# Fitting an antibody to a Thermus excisionase-family protein

One phenylalanine, near the target's C-terminal end, meets all three heavy-chain binding loops of our starting antibody Fv. The target is an excisionase family DNA binding domain-containing protein from Thermus.

Target sequence: MPGELLTTEEVAKRLKISVFFVRRKIREGALPAIKLGKEWRVREEDLDLFLARFSKSPLADTAKESQ

Starting Fv: VH: QVQLVQSGAEVKKPGSSVKVSCKASGGTDNNYIFSWVRQAPGQGLEWMGWIINVFQKANYAQKFQGRVIITADESSNTAYMELNSLKSEDTAVYYCAKDFLVIYDKEQSTFFLVIEIWGQGTMVTVSS VL: DIVLTQTPLSLPVSLGDQASISCRSSQSLLNSNGNNLLHWYLQKPGQSPKLLIYKASNRASGVPDRFSGSGSGTDFTLKISRVEAEDLGVYFCSQTLREDSITFGAGTKLELK

Structure prediction before any mutation:
């Protein structure tokens, strides 16, 4: 859903990874997030852009395949 | 252009372990997906597993589950493959490779990958 | 595991010939996003494999346009319009439909008559 905010636990669950690594990427500034009180929220589109870094041509391939 | 350089050839005895390294260079960032694939002399290709370095997320082929450990050091762009309890049939060239992500499928929580760039290979010989 | 069956296993050619290699999958390689997750590699003698075609029909960077891939689902073909000496070697198909089970075909050796 466009504009959806995900908790760090939701991101970790989707990617099947430890929440430790999600929080580390937020702290490093590599994964954009919004802090609401003590908790982080990640926009779904920012997660999609982060994953696109692993694509063959990240920006071009992401635009093509997001269709 | 990404290049992958692997550690040198090894000769091992049955029952021992081997750890092969693979260093990536020449990329625009430090986000790598590494695969390990082996090829016994005169034989085809056999995938062993992959790892997403920034997440330490590894998946293994069922045949190697419990014998192989794949790790990565994000700060040095280096992946490692350790194969335990070696037997003579483990004699092979071991390749690391860089994969790219075709797409992440949110409904199935699945990474669809393509093995793209291969290292030079590391010969591991297991003999008594 | 998804089994990939390549035919022929050996393909003798003369330079300039057209070559055609088949890869048949034990199950459909079409994923939920409409991608055929079937890829082609060339391994020249004494070298590492090199990606030629990904997702059935997309040429990898630097691969000449004499290489083309086609097919969908379970049946896939790699064609070389005019074989050159640098094309000799073993061709493998590979599938990545499942993230925990990547498999390869047995290979097709393209060699001079």

Every structure and binding outcome here is a computer prediction, based on a model's assessment of the interface. Binder residues are marked HC (heavy chain) or LC (light chain), and unmarked residues are the target's. Numbering is sequential along each chain. Each mutant is built from, and compared with, the best design so far: the reference.

## HC Q to E at position 56; LC A to D at position 60

HC Q56 rests against F21, while LC A60 has no lasting contact. The mutant comes out ahead in the prediction and becomes the reference.

HC E56 still touches F21, LC D60 forms a salt bridge with K56, and the unchanged LC E99 pairs with K16. Added negative charge probably suits this lysine-rich surface, though neither substitution is tested alone.

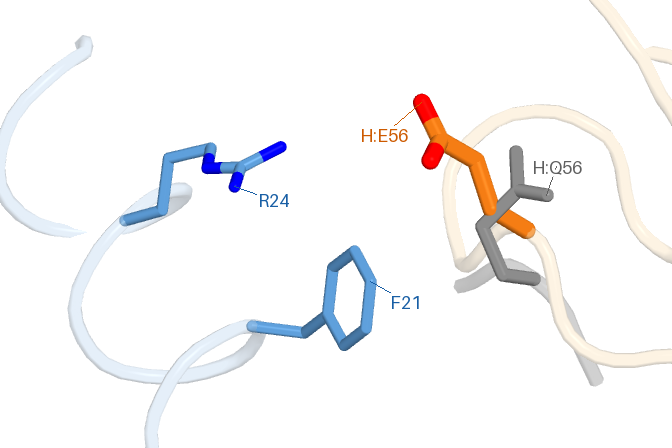
HC Q to E at position 56 near F21 and R24, with the old side chain gray, the new orange and target residues blue. Only one of the repeated predictions is pictured each time, with dashes for its possible hydrogen bonds; the description keeps to bonds found in a majority of the models.

## HC F to R at position 100, L to W at 101, K to E at 106, F to Y at 111

In CDR-H3, HC F100 touches S55 and K56, while HC L101 contacts L51 and F54 and bonds to the F54 backbone. HC K106 pairs with E44 and D48, and HC F111 meets L15.

The prediction puts this mutant far behind, with no reliable pose. Reversing a charge beside two acids and disturbing hydrophobic packing are both plausible causes.

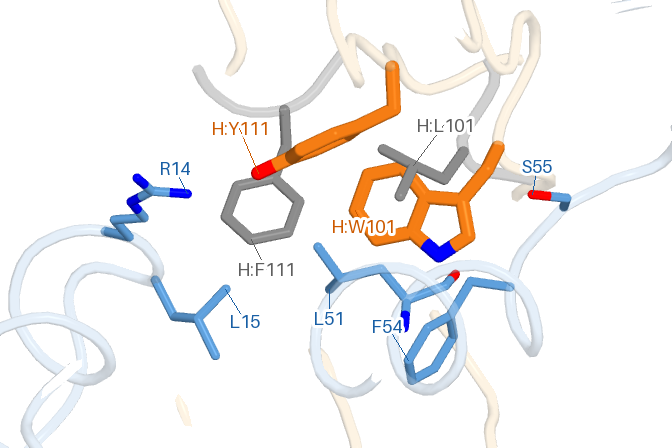
HC W101 and HC Y111, overlaid on the earlier pose, with R14, L15, L51, F54 and S55.

## HC D to Y at position 29, Q to K at 108

HC D29 in CDR-H1 only grazes R53, as HC Q108 does K16. This pair comes out ahead in the prediction and is carried forward.

HC Y29 now lies against R53, and HC F111 gains L51, while HC K108 remains marginal. An aromatic ring offers arginine a broad packing face, which may explain the gain.

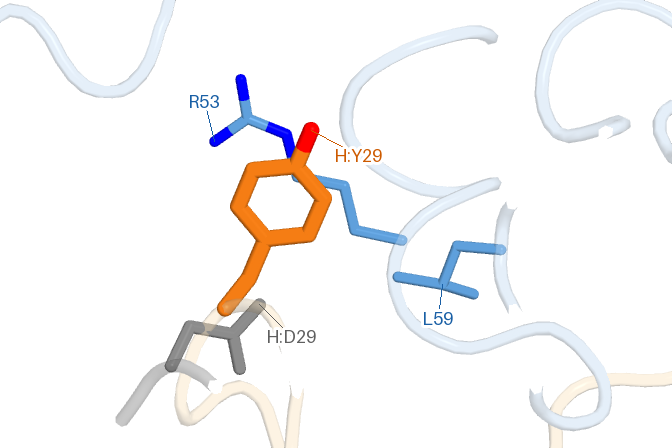
HC D to Y at position 29, with R53 and L59.

## HC K to T at position 106, E to G at 107

HC K106 bridges to E44 and D48; HC E107 has no regular partner. In the prediction, the mutant falls far behind.

The bridges vanish and the HC G107 backbone bonds to R14, while HC Y104 loses L51 and its hydrogen bond to R14. Glycine may loosen the loop, so the lost bridges need not be the cause.

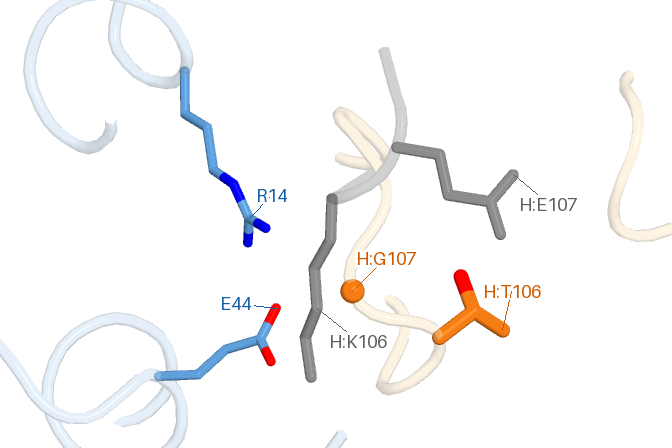
HC T106 and HC G107 with R14 and E44, the old binder overlaid on the new pose.

## HC N to I at position 31; LC Y to E at position 54

HC N31 touches R53 and F54, and framework residue LC Y54 leans on K56. The mutant lands far behind in the prediction.

HC I31 adds F50 and LC E54 pairs with K56, but HC E56 loses a salt bridge it makes to R24 in the reference. These mixed changes do not explain so large a drop.

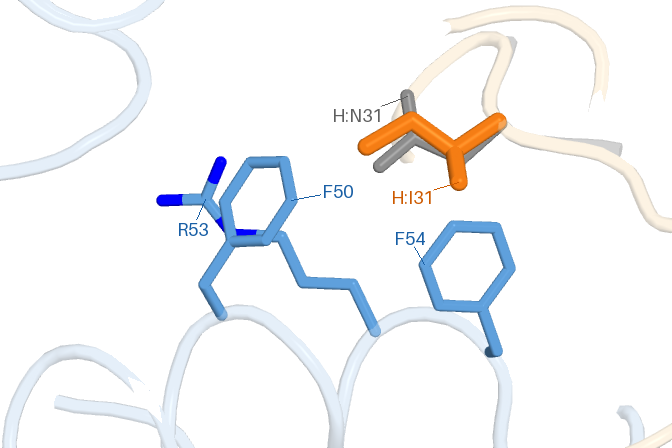
HC N to I at position 31, with F50, R53 and F54.

## HC Y to A at position 29, N to T at 31; LC D to G at 60, S to E at 61

HC Y29 and HC N31 share R53, the latter also touching F54. LC D60 pairs with K56, which LC S61 brushes. The predicted result is far behind the reference.

The pose moves, and of these four positions only HC T31 keeps a contact, with F54. Weakening the hold on R53 and K56 together probably costs the design.

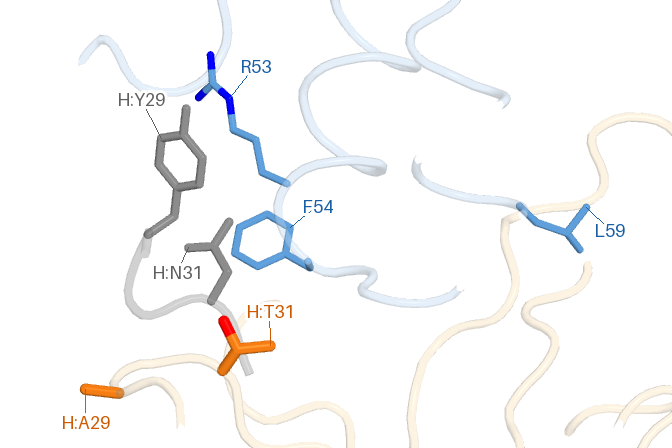
HC T31 and HC A29, with R53, F54 and L59.

## HC I to V at position 33; LC D to A at position 60

HC I33 sits against F54, and LC D60 bridges to K56. Trimming both leaves the mutant far behind in the prediction.

No dependable pose emerges. Valine is one carbon smaller and alanine is uncharged, so two anchors may weaken at once.

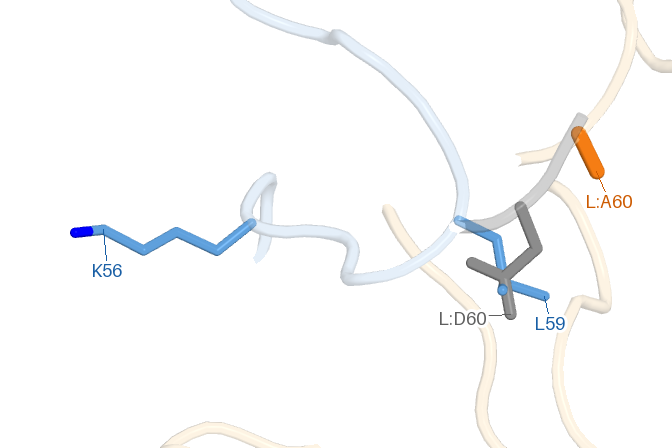
LC D to A at position 60, with K56 and L59.

## HC Y to F at position 29, F to I at 55, S to N at 109, F to Y at 111

HC Y29 touches R53, and HC F55 in CDR-H2 spans L15, I17 and F50. HC S109 hydrogen-bonds to R14 and K16; HC F111 covers L15 and L51. This mutant comes out far behind in the prediction.

HC F29 loses R53, HC I55 loses L15, and HC N109 loses the R14 backbone bond. HC Y111 gives up L51 while bonding to the L15 backbone. Thinner hydrophobic packing likely outweighs the new hydrogen bonds.

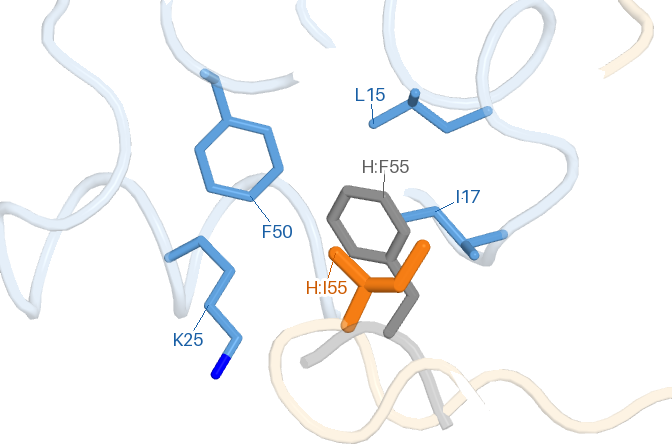
HC F to I at position 55, with L15, I17, K25 and F50.

## HC F to Y at position 100, L to M at 101, S to L at 109, F to Y at 111

HC F100 and HC L101 line the stretch from L51 to K56. HC S109 bonds to R14 and K16, and HC F111 touches L15 and L51. The prediction places the mutant behind the reference.

In a shifted pose, HC Y100 keeps its contacts, but HC M101 retains only its backbone bond. HC L109 touches R14 and L15 without hydrogen bonds, and HC Y111 disengages. The loop probably fits less snugly.

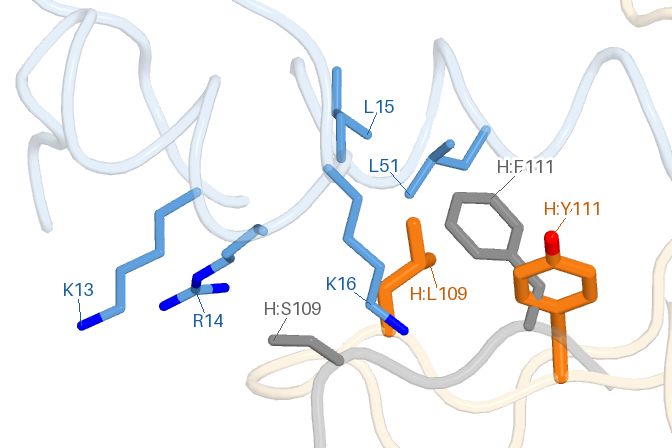
HC L109 and HC Y111, with K13, R14, L15, K16 and L51.

## HC N to D at position 31, D to G at 99, F to Y at 100, K to R at 106

HC N31 meets R53 and F54, and HC D99 skims F54. HC F100 touches S55 and K56, while HC K106 pairs with E44 and D48. The combination finishes far behind in the prediction.

Its pose is uncertain, so contacts offer no explanation. Glycine at the base of CDR-H3 might unsettle the loop.

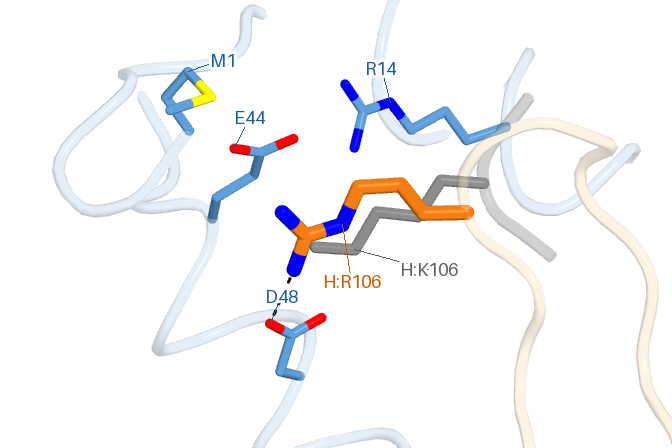
HC K to R at position 106, with M1, R14, E44 and D48.

## HC L to F at position 101, E to R at 116

HC L101 nestles against L51 and F54, and HC E116 bridges to K56. The mutant trails far behind in the prediction and cannot be placed confidently.

Arginine would be expected to repel K56, and phenylalanine may crowd the space leucine fills.

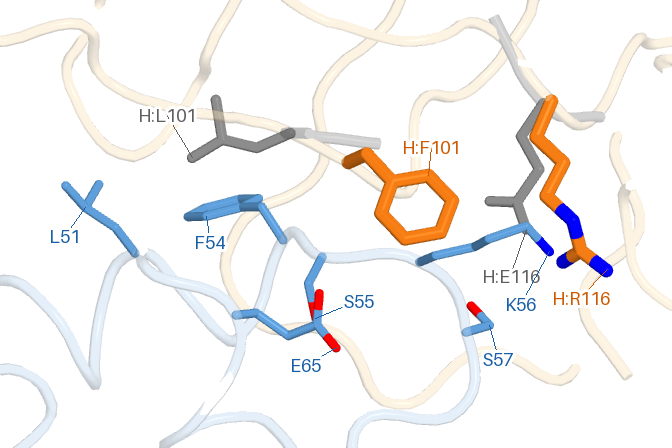
HC F101 and HC R116, overlaid on the earlier pose, with target residues including L51, F54 and K56.

## HC Y to W at position 32, E to Q at 116

HC Y32 makes glancing contact with F54, while HC E116 pairs with K56. Here the prediction leaves the mutant far behind.

HC W32 stays peripheral, HC Q116 touches K56 without a salt bridge, and HC F111 loses L51. Because glutamine keeps roughly glutamate's shape, the missing charge is a reasonable suspect.

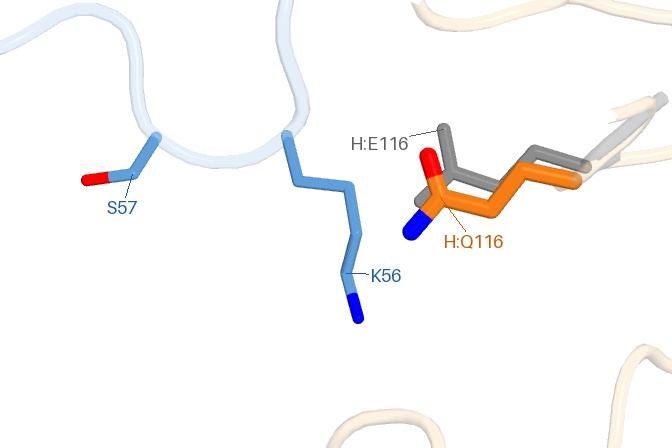
HC E to Q at position 116, with K56 and S57.

## HC V to R at position 54, F to W at 55

HC V54 touches F50, and HC F55 covers L15, I17 and F50. The pair comes out far behind in the prediction, without a trustworthy pose.

Extra bulk may overfill this hydrophobic patch, and arginine brings a charge that is costly to bury.

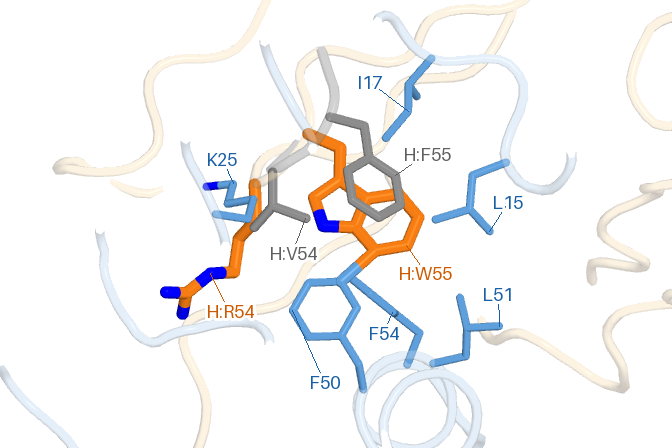
HC R54 and HC W55, with L15, I17, K25, F50, L51 and F54.

## HC Y to W at position 104, K to T at 106, F to Y at 112, E to D at 116

HC Y104 touches L51 and bonds to the R14 backbone. HC K106 pairs with E44 and D48, HC E116 pairs with K56, and HC F112 lacks a stable contact. The mutant comes out ahead in the prediction, and all four substitutions enter the reference.

HC W104 spans L15 and L51, HC T106 meets R14, and HC D116 preserves the K56 bridge. HC Y112 stays uninvolved. The larger ring may compensate for lost polar contacts and for HC F111 leaving L51. Evidently the HC K106 bridges are dispensable in this setting.

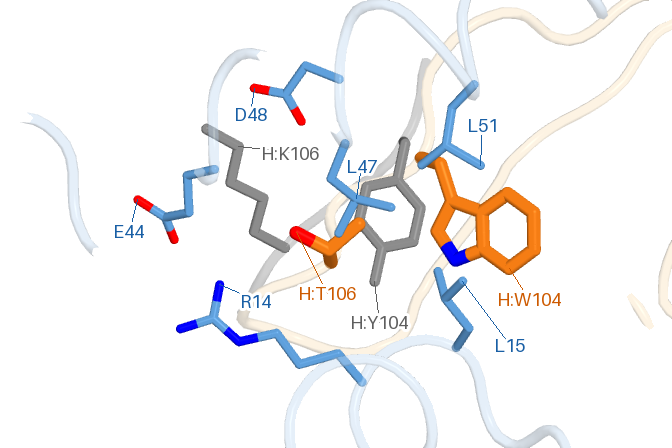
HC W104 and HC T106, with R14, L15, E44, L47, D48 and L51.

## HC N to F at position 31, F to Y at 55

HC N31 contacts R53 and F54; HC F55 lies on L15, I17 and F50. Against the new reference, this mutant is far behind in the prediction.

No convincing pose results. The added hydroxyl may suit its nonpolar surroundings poorly, or HC F31 may be too bulky.

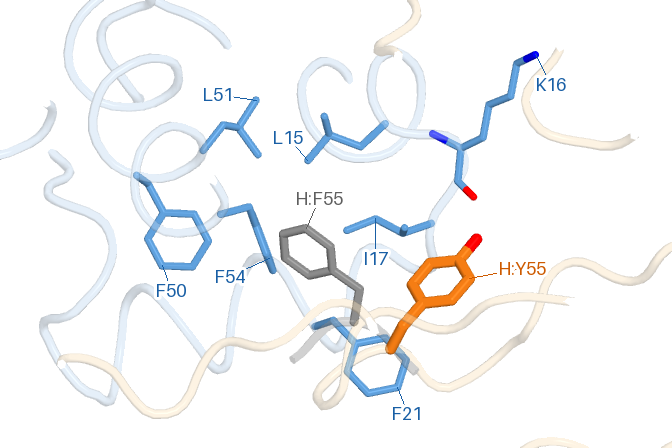
HC F to Y at position 55, overlaid on the earlier pose, with target residues including L15, I17 and F50.

## HC I to F at position 33, L to W at 101

HC I33 and HC L101 both press on F54, and the leucine also reaches L51. Enlarging them puts the mutant far behind in the prediction.

HC F33 scarcely reaches F54, while HC W101 keeps F54 but loses L51. Rigid rings probably fit here less well than branched aliphatic side chains.

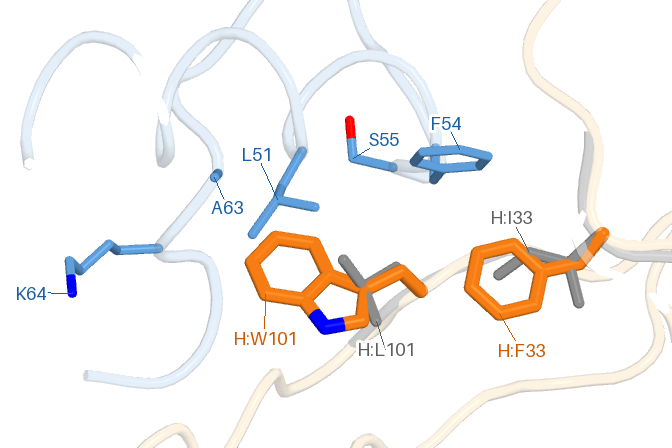
HC F33 and HC W101, with L51, F54, S55, A63 and K64.

## What this target wants

The best design overall comes out far ahead of the start in the prediction. It carries HC Y29, HC E56, HC W104, HC T106, HC K108, HC Y112, HC D116 and LC D60.

Final Fv: VH: QVQLVQSGAEVKKPGSSVKVSCKASGGTYNNYIFSWVRQAPGQGLEWMGWIINVFEKANYAQKFQGRVIITADESSNTAYMELNSLKSEDTAVYYCAKDFLVIWDTEKSTFYLVIDIWGQGTMVTVSS VL: DIVLTQTPLSLPVSLGDQASISCRSSQSLLNSNGNNLLHWYLQKPGQSPKLLIYKASNRDSGVPDRFSGSGSGTDFTLKISRVEAEDLGVYFCSQTLREDSITFGAGTKLELK

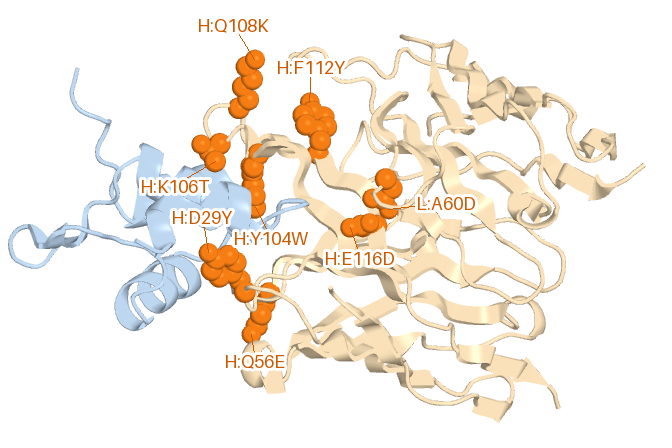
The final complex, with the target pale blue, the binder pale orange and substituted side chains as orange spheres.

Since every mutant combines substitutions, preferences at single positions are inferences. The predictions favor branched aliphatic side chains around F54, namely HC I33, HC I52 and HC L101. They favor aromatics nearby: HC F55 on L15, I17 and F50, HC W104 across L15 and L51, and HC Y29 against R53.

Around this core, they favor acids facing basic residues, with HC D116 and LC D60 at K56 and HC E56 and HC E74 at R24. HC S109 supplies a hydrogen bond to the R14 backbone. They disfavor removing negative charge beside K56, placing rings at HC positions 33 and 101, replacing HC F55 or HC N31, and introducing glycine into CDR-H3.